Scientist: The target is a protein containing a phosphotransferase system EIIB type 2/3 domain: MRKIRVLVACGGGIATSTFAAEEIAKIAKSIDVPVDIIKHPLADVQAIGKEFDVCFVTSKYSRDIGCEVVSVGGLITGLDEEGATNKIKDALGRANERVNQQS

The starting design is an 81-residue minibinder: SNAQKQQLIRDFEQIYRMVLNGPGDGDLSLAGKPDLARAAYEKYLKQLREELAAAPVEEREKVFGKVKRKFRKALRAIKNQ

Folding the sequences together gives this model.
Amino acid sequence: MRKIRVLVACGGGIATSTFAAEEIAKIAKSIDVPVDIIKHPLADVQAIGKEFDVCFVTSKYSRDIGCEVVSVGGLITGLDEEGATNKIKDALGRANERVNQQS
Amino acid sequence: SNAQKQQLIRDFEQIYRMVLNGPGDGDLSLAGKPDLARAAYEKYLKQLREELAAAPVEEREKVFGKVKRKFRKALRAIKNQ
Repeated sequence: MRKIRVLVACGGGIATSTFAAEEIAKIAKSIDVPVDIIKHPLADVQAIGKEFDVCFVTSKYSRDIGCEVVSVGGLITGLDEEGATNKIKDALGRANERVNQQS
Repeated sequence: SNAQKQQLIRDFEQIYRMVLNGPGDGDLSLAGKPDLARAAYEKYLKQLREELAAAPVEEREKVFGKVKRKFRKALRAIKNQ
């Protein structure tokens, strides 16, 4: 069993991406999915996406980067925290299944 | 530095833009209540600028977090109207 490699990409600045990464880490812990979380600017994700098992973005993003991309802007705005939390749980579960439970 | 303060102000503006336009597929927004969203944004942006100007560098992220939480609470109140 290895940790899930999580990319967090935000079009905004460091404080928004730090908040998102901290919330995703708490959610991963709540479902016992061990993660390594790396933050990068959104502009960089296409070049490095293949290095990750899942990427969370805080804006619309539709390009293929070599891993699953999940939009979680509701986490940032606060208007749909429950919906964003459920999206994150489901995406981490799928990534964990792909990585640790298919052998 | 002024670069860090400007970065935090830009991050705050991005949250507001996401509130107006929706941050992604299936996300909720306040595009239907733009005047209320703008009034809340302007209020808390003013507070953010004032508190960042007064805060030492090591406290600026705490100031941002506090003002962001207040802004998000105001946005939820607007959504529920």

Where do they meet?

Colleague: Every structure and outcome here is predicted by a model, and nothing is measured. Binder helices 1 and 3, with a loop between them, cover the target's G12 to A15 and its stretch from G73 to E81. The loop also reaches target K60 and K87.

Scientist: The first step is R76L in binder helix 3, where the arginine grazes target G78, L79 and E81. How does it change binding?

Colleague: Predicted binding stays about the same, so the start remains our baseline. Leucine still brushes target G78 and L79, while binder R72 loses its hydrogen bond to the backbone of target I76. R76 seems to contribute little in this design.

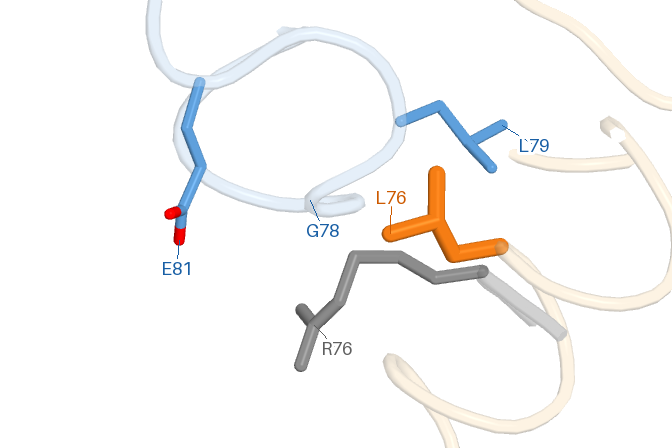
R76L beside target G78, L79 and E81, with the old side chain gray, the new one orange and target residues blue. Here and below, any dashes link polar atoms that lie close in one sampled model; only those that persist from model to model count as bonds in the text.

Scientist: Evaluate L8G, D11S and R76M together. In helix 1, L8 skims target A15, and D11 hydrogen-bonds to the backbone of target G13. R76 has the same light contacts as before.

Colleague: Predicted affinity decreases, and the baseline stands. The binder has no reliable placement. Serine may be too short to replace aspartate, and glycine may loosen the helix, but the effects can't be separated.

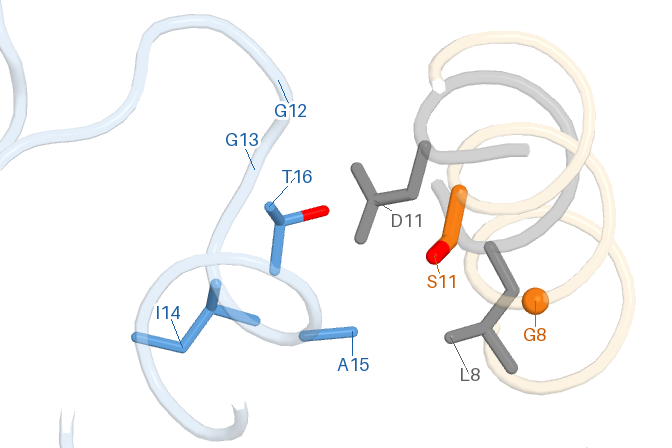
D11S and L8G near target G12 through T16.

Scientist: Would you keep Q7H with L8Y? The old helix 1 residues lightly touch target G13 and A15, respectively.

Colleague: Drop the pair; modelled binding suffers. The docking becomes uncertain, so it's only a guess that the rings crowd this part of the target.

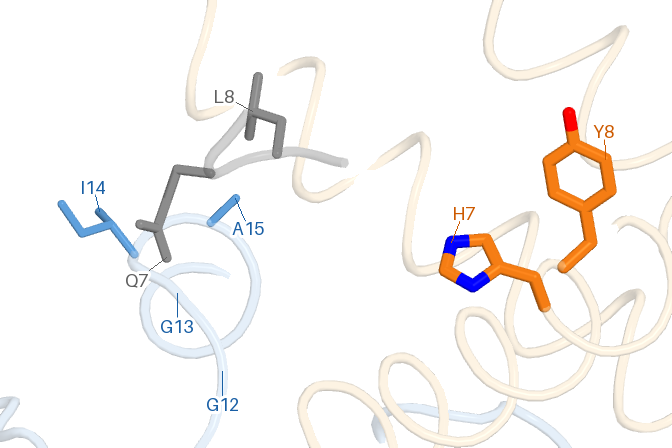
Q7H and L8Y, laid onto the earlier design's pose, near target G12 through A15.

Scientist: What do L28P and L75A do to binding? Loop residue L28 rests against target L79 and D80, and L75 in helix 3 grazes target T77 and L79.

Colleague: They boost predicted binding and become the baseline. Proline keeps both contacts, alanine brushes only target L79, and binder D25 gains a salt bridge to target K60. Proline restricts the backbone and may steady the loop, though either swap could be responsible.

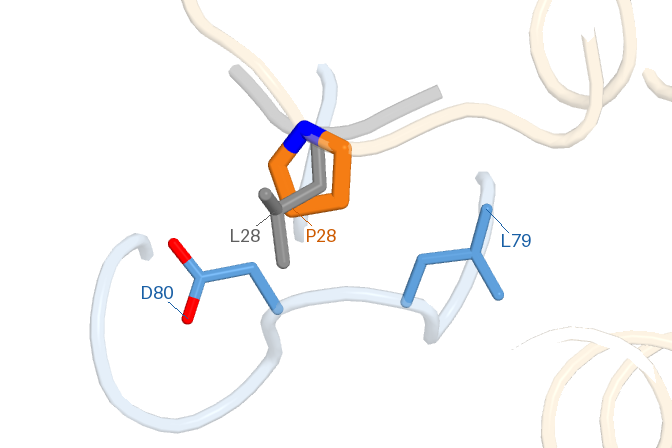
L28P beside target L79 and D80.

Scientist: How does L20I affect affinity? That helix 1 leucine has no lasting contact with the target.

Colleague: There's no discernible effect on computed affinity, so leucine stays. Isoleucine makes no steady contact either, and is probably similar enough to fill the same role.

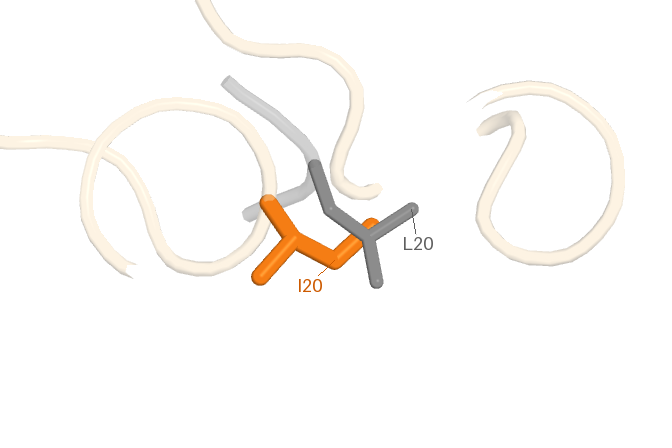
L20I, with no target residue close enough to draw.

Scientist: R17, also in helix 1, has no consistent target partner. Keep R17M or drop it?

Colleague: Either way; predicted binding hardly shifts, and the baseline keeps arginine. Methionine finds no partner. Binder Q14 loses its hydrogen bond to the backbone of target G12, apparently at little cost.

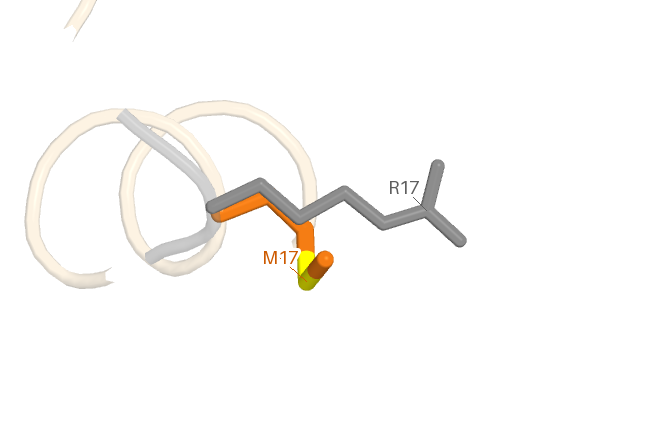
R17M, with no target residue near enough to show.

Scientist: This step combines P23H, D25T and R72L. In the loop, P23 lies against target G73 and T77 and shares a backbone hydrogen bond with target K60, which D25 salt-bridges. R72 in helix 3 touches target F19 and T77, hydrogen-bonds to the backbone of target L75 and I76, and pairs with target E81. What happens to binding?

Colleague: It erodes sharply in the prediction, so the baseline holds. No dependable complex emerges. Leucine can't supply arginine's polar bonds, but the loop swaps may share the blame.

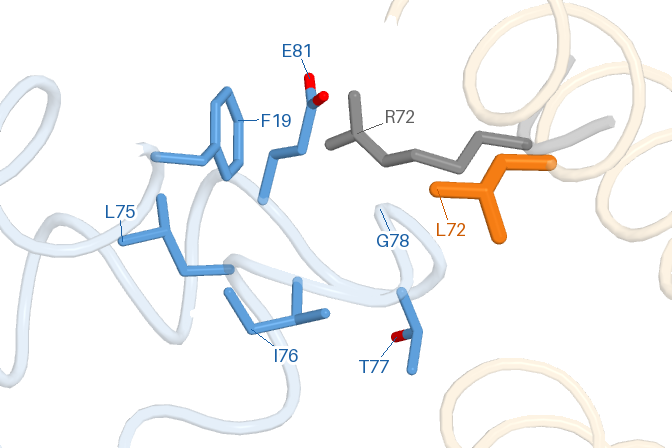
R72L amid target F19, L75 through G78, and E81.

Scientist: Then evaluate R72Y alone, replacing the arginine that makes those backbone bonds and the salt bridge.

Colleague: Predicted affinity falls steeply, and R72 stays. The model can't place this variant with confidence. Exposed backbone carbonyls beside a glutamate suit a positive group with several hydrogen-bond donors, which tyrosine probably can't imitate.

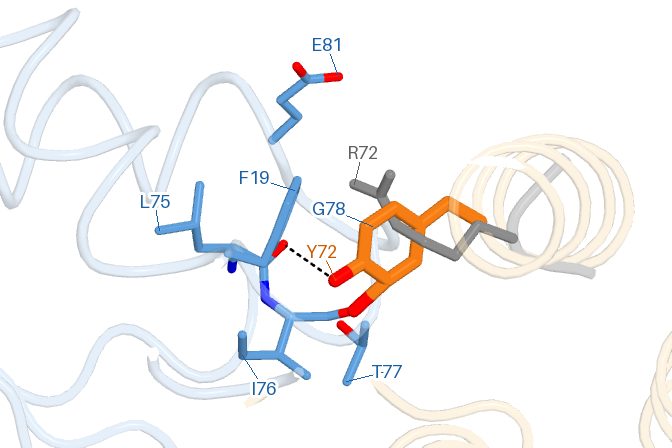
R72Y amid target F19, L75 through G78, and E81.

Scientist: Would you keep P23G? It replaces the loop proline that meets target G73, T77 and the backbone of K60.

Colleague: Either way; expected binding is about level, and the baseline is unchanged. Glycine keeps the backbone bond but loses the packing, and binder D25 loses its salt bridge. Binder D27 gains hydrogen bonds to target S71 and the G73 backbone, which may compensate.

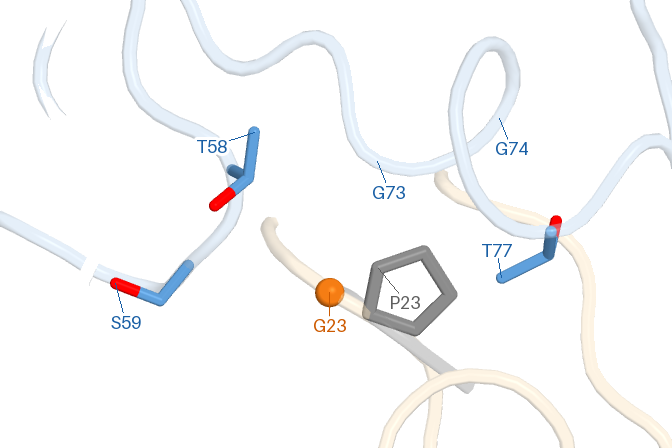
P23G near target T58, S59, G73, G74 and T77.

Scientist: How does G32D change binding? This loop glycine has no regular contact with the target.

Colleague: It leaves modelled binding much as it is and isn't carried forward. Aspartate gains no partner. Binder Q14 trades its bond to the backbone of target G12 for one to G13, and binder D11 adds one to target A15, with no evident net benefit.

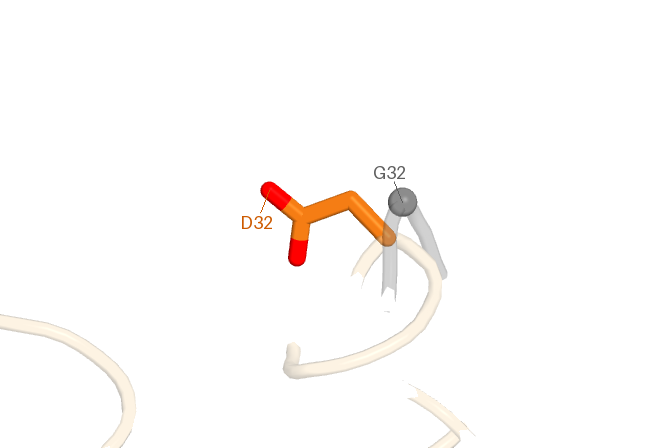
G32D, with no target residue within drawing range.

Scientist: Evaluate D27I, R72V and K79R. Loop residue D27 grazes target K87, R72 holds its network around target E81, and K79 in helix 3 leans on target L79.

Colleague: Computed affinity decreases greatly, so none is adopted. There's no trustworthy pose to inspect. Losing R72 is the likeliest cause, given the tyrosine result, though the other swaps aren't isolated.

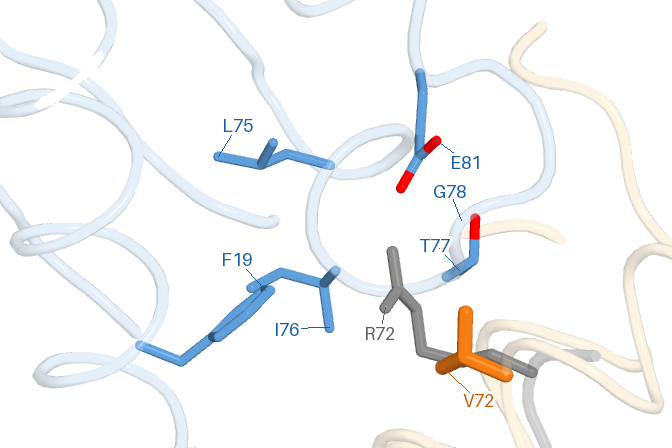
R72V amid target F19, L75 through G78, and E81.

Scientist: Keep or drop S29M? The loop serine only just reaches target L79.

Colleague: Drop it; predicted binding suffers badly. The binder's placement becomes uncertain, and so faint a contact doesn't explain why. Perhaps the loop needs a small or polar residue here to hold its shape.

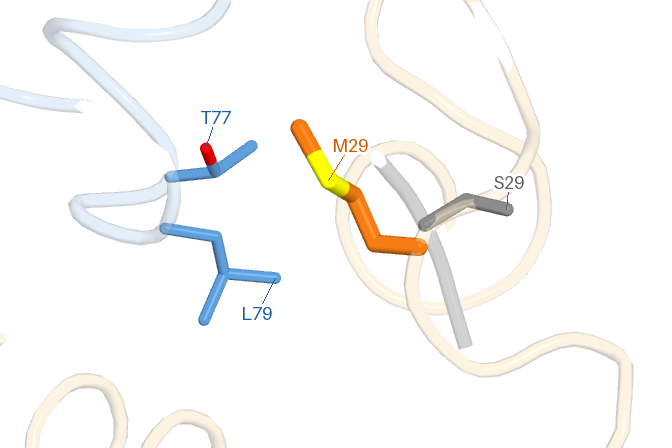
S29M beside target T77 and L79.

Scientist: What do L8I, P28K and S29T do together? L8 skims target A15, P28 sits against target L79 and D80, and S29 brushes that same L79.

Colleague: They erode predicted binding, so the baseline stays. Isoleucine has no steady contact, while lysine and threonine keep the old partners. Binder P23 loses target T77, and binder D25 loses target K60. A looser loop without proline would fit, but no swap is singled out.

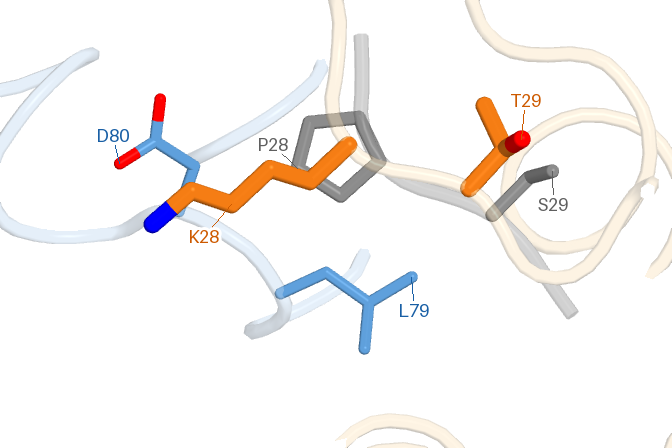
P28K and S29T beside target L79 and D80.

Scientist: What is the effect of D25E on affinity? That loop aspartate forms the salt bridge with target K60.

Colleague: Nothing discernible is predicted, and aspartate stays. Glutamate makes no lasting contact, and binder Q14 loses its bond to target G12. The bridge seems dispensable, as exposed ion pairs often are.

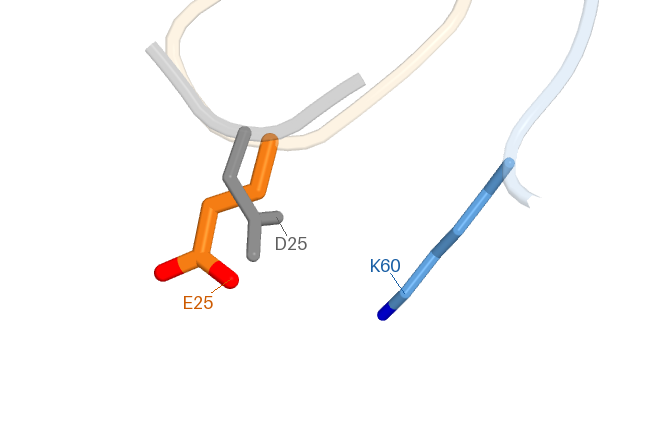
D25E near target K60.

Scientist: Would you keep K68L? The lysine, in helix 3, makes glancing contact with target F19.

Colleague: Keep it; predicted binding improves, making this the baseline. Leucine settles against target F19, and its nonpolar side chain likely suits the ring better. Binder R69 now also meets that ring and salt-bridges target E23, while binder L30 reaches target L79.

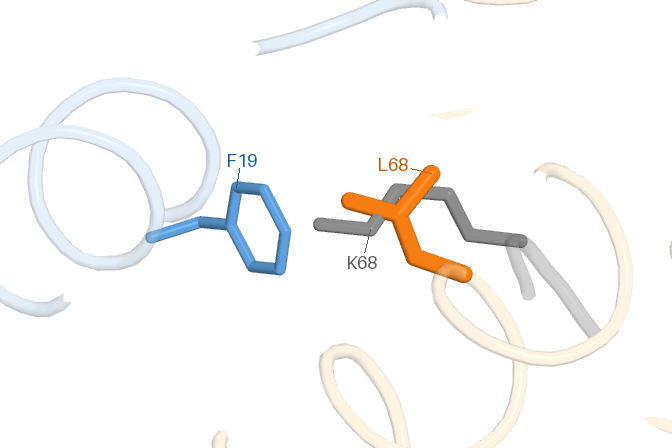
K68L beside target F19.

Scientist: How does E61L change binding? This helix 3 glutamate lightly touches target I14 and T18.

Colleague: It boosts modelled binding and joins the baseline. Leucine rests on target A15. Covering that methyl group with a hydrocarbon is probably more favorable than bringing a charge near it.

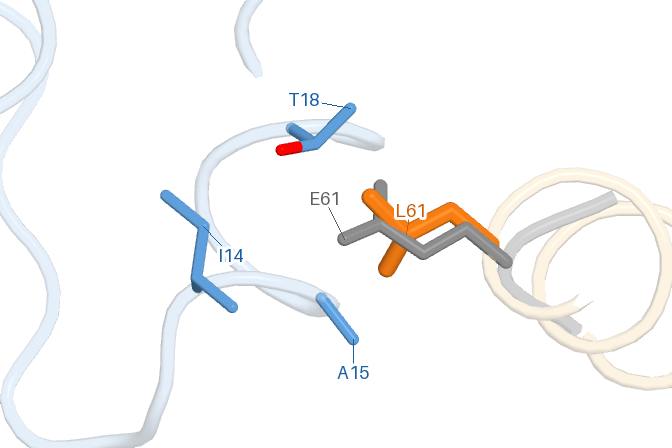
E61L near target I14, A15 and T18.

Scientist: Evaluate D11E, M18L and A77E. D11 bonds to the backbone of target G13 and touches target A15. M18 in helix 1 lies against target I76 and T77, and A77 in helix 3 has no steady partner.

Colleague: Predicted affinity increases, and all three enter the baseline. E11 hydrogen-bonds to the backbone of target I14, A15 and T16, and to the T16 side chain. L18 only grazes methionine's partners, and E77 still has none. Binder R76 now lies against target E81, while binder D25 loses its bridge. Backbone NH groups at the start of a helix welcome a carboxylate, so glutamate's longer reach is a plausible reason, though it isn't tested alone.

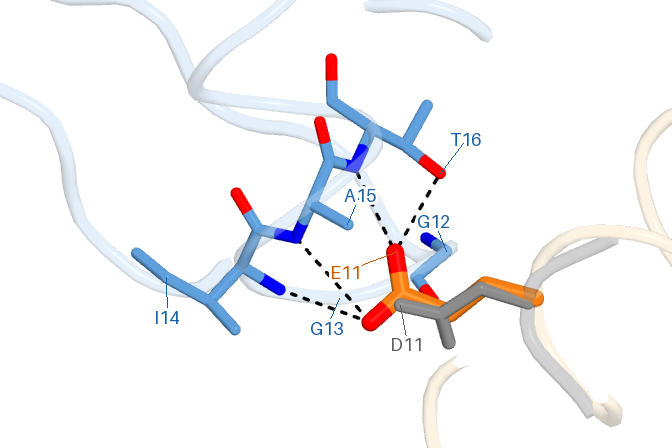
D11E beside target G12 through T16.

Scientist: On this baseline, would you keep P23G? The proline now rests on target G73 and T77, without the backbone bond to target K60.

Colleague: Drop it; computed binding suffers. Glycine merely brushes target K60. Binder R72 gains contact with target T77 and G78, but binder R76 loses its packing against target E81. The binder D27 bonds that accompanied this swap earlier don't appear, so perhaps nothing offsets the loss of proline.

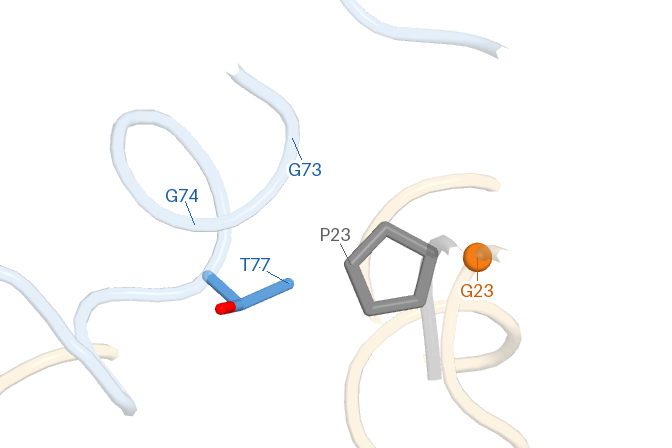
P23G near target G73, G74 and T77.

Scientist: Which design comes out best overall?

Colleague: The one carrying D11E, M18L, L28P, E61L, K68L, L75A and A77E. It is predicted to bind far better than the start, with a confidently modelled interface: SNAQKQQLIREFEQIYRLVLNGPGDGDPSLAGKPDLARAAYEKYLKQLREELAAAPVEERLKVFGKVLRKFRKAAREIKNQ

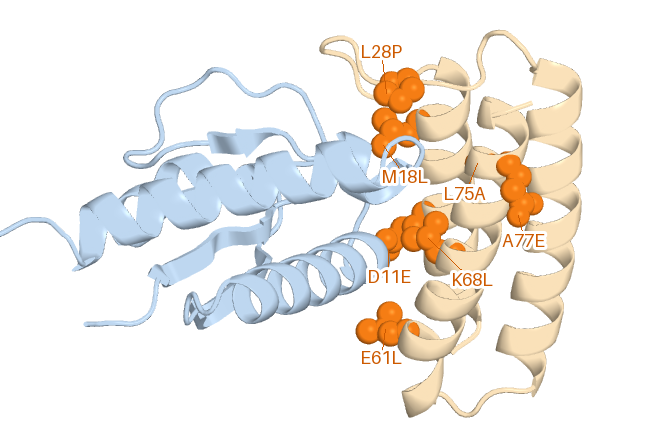
The final complex, with the target pale blue, the binder pale orange and side chains that differ from the start as orange spheres.

Scientist: So what does this target want from a binder?

Colleague: The predictions favor charged side chains that reach its exposed backbone, with nonpolar packing around them. Binder position 72 calls for arginine, bonding to target L75, I76 and E81. Glutamate at 11 fits the helix start at target I14 to T16, though that evidence comes from a combined step. Leucines at 61 and 68 each help, covering target A15 and F19.

In the best model, binder F64 also covers target A15, binder I15 and V19 meet target I76 and T77, and binder P28 and L30 meet target L79. Binder R69 pairs with target E22 and E23, despite the like charge of target K26 nearby, and binder R76 pairs with target E81.

The predictions argue against replacing binder R72, putting methionine at 29, or pairing histidine at 7 with tyrosine at 8. They also favor keeping proline at 23, where a swap that is harmless on one baseline is costly on another.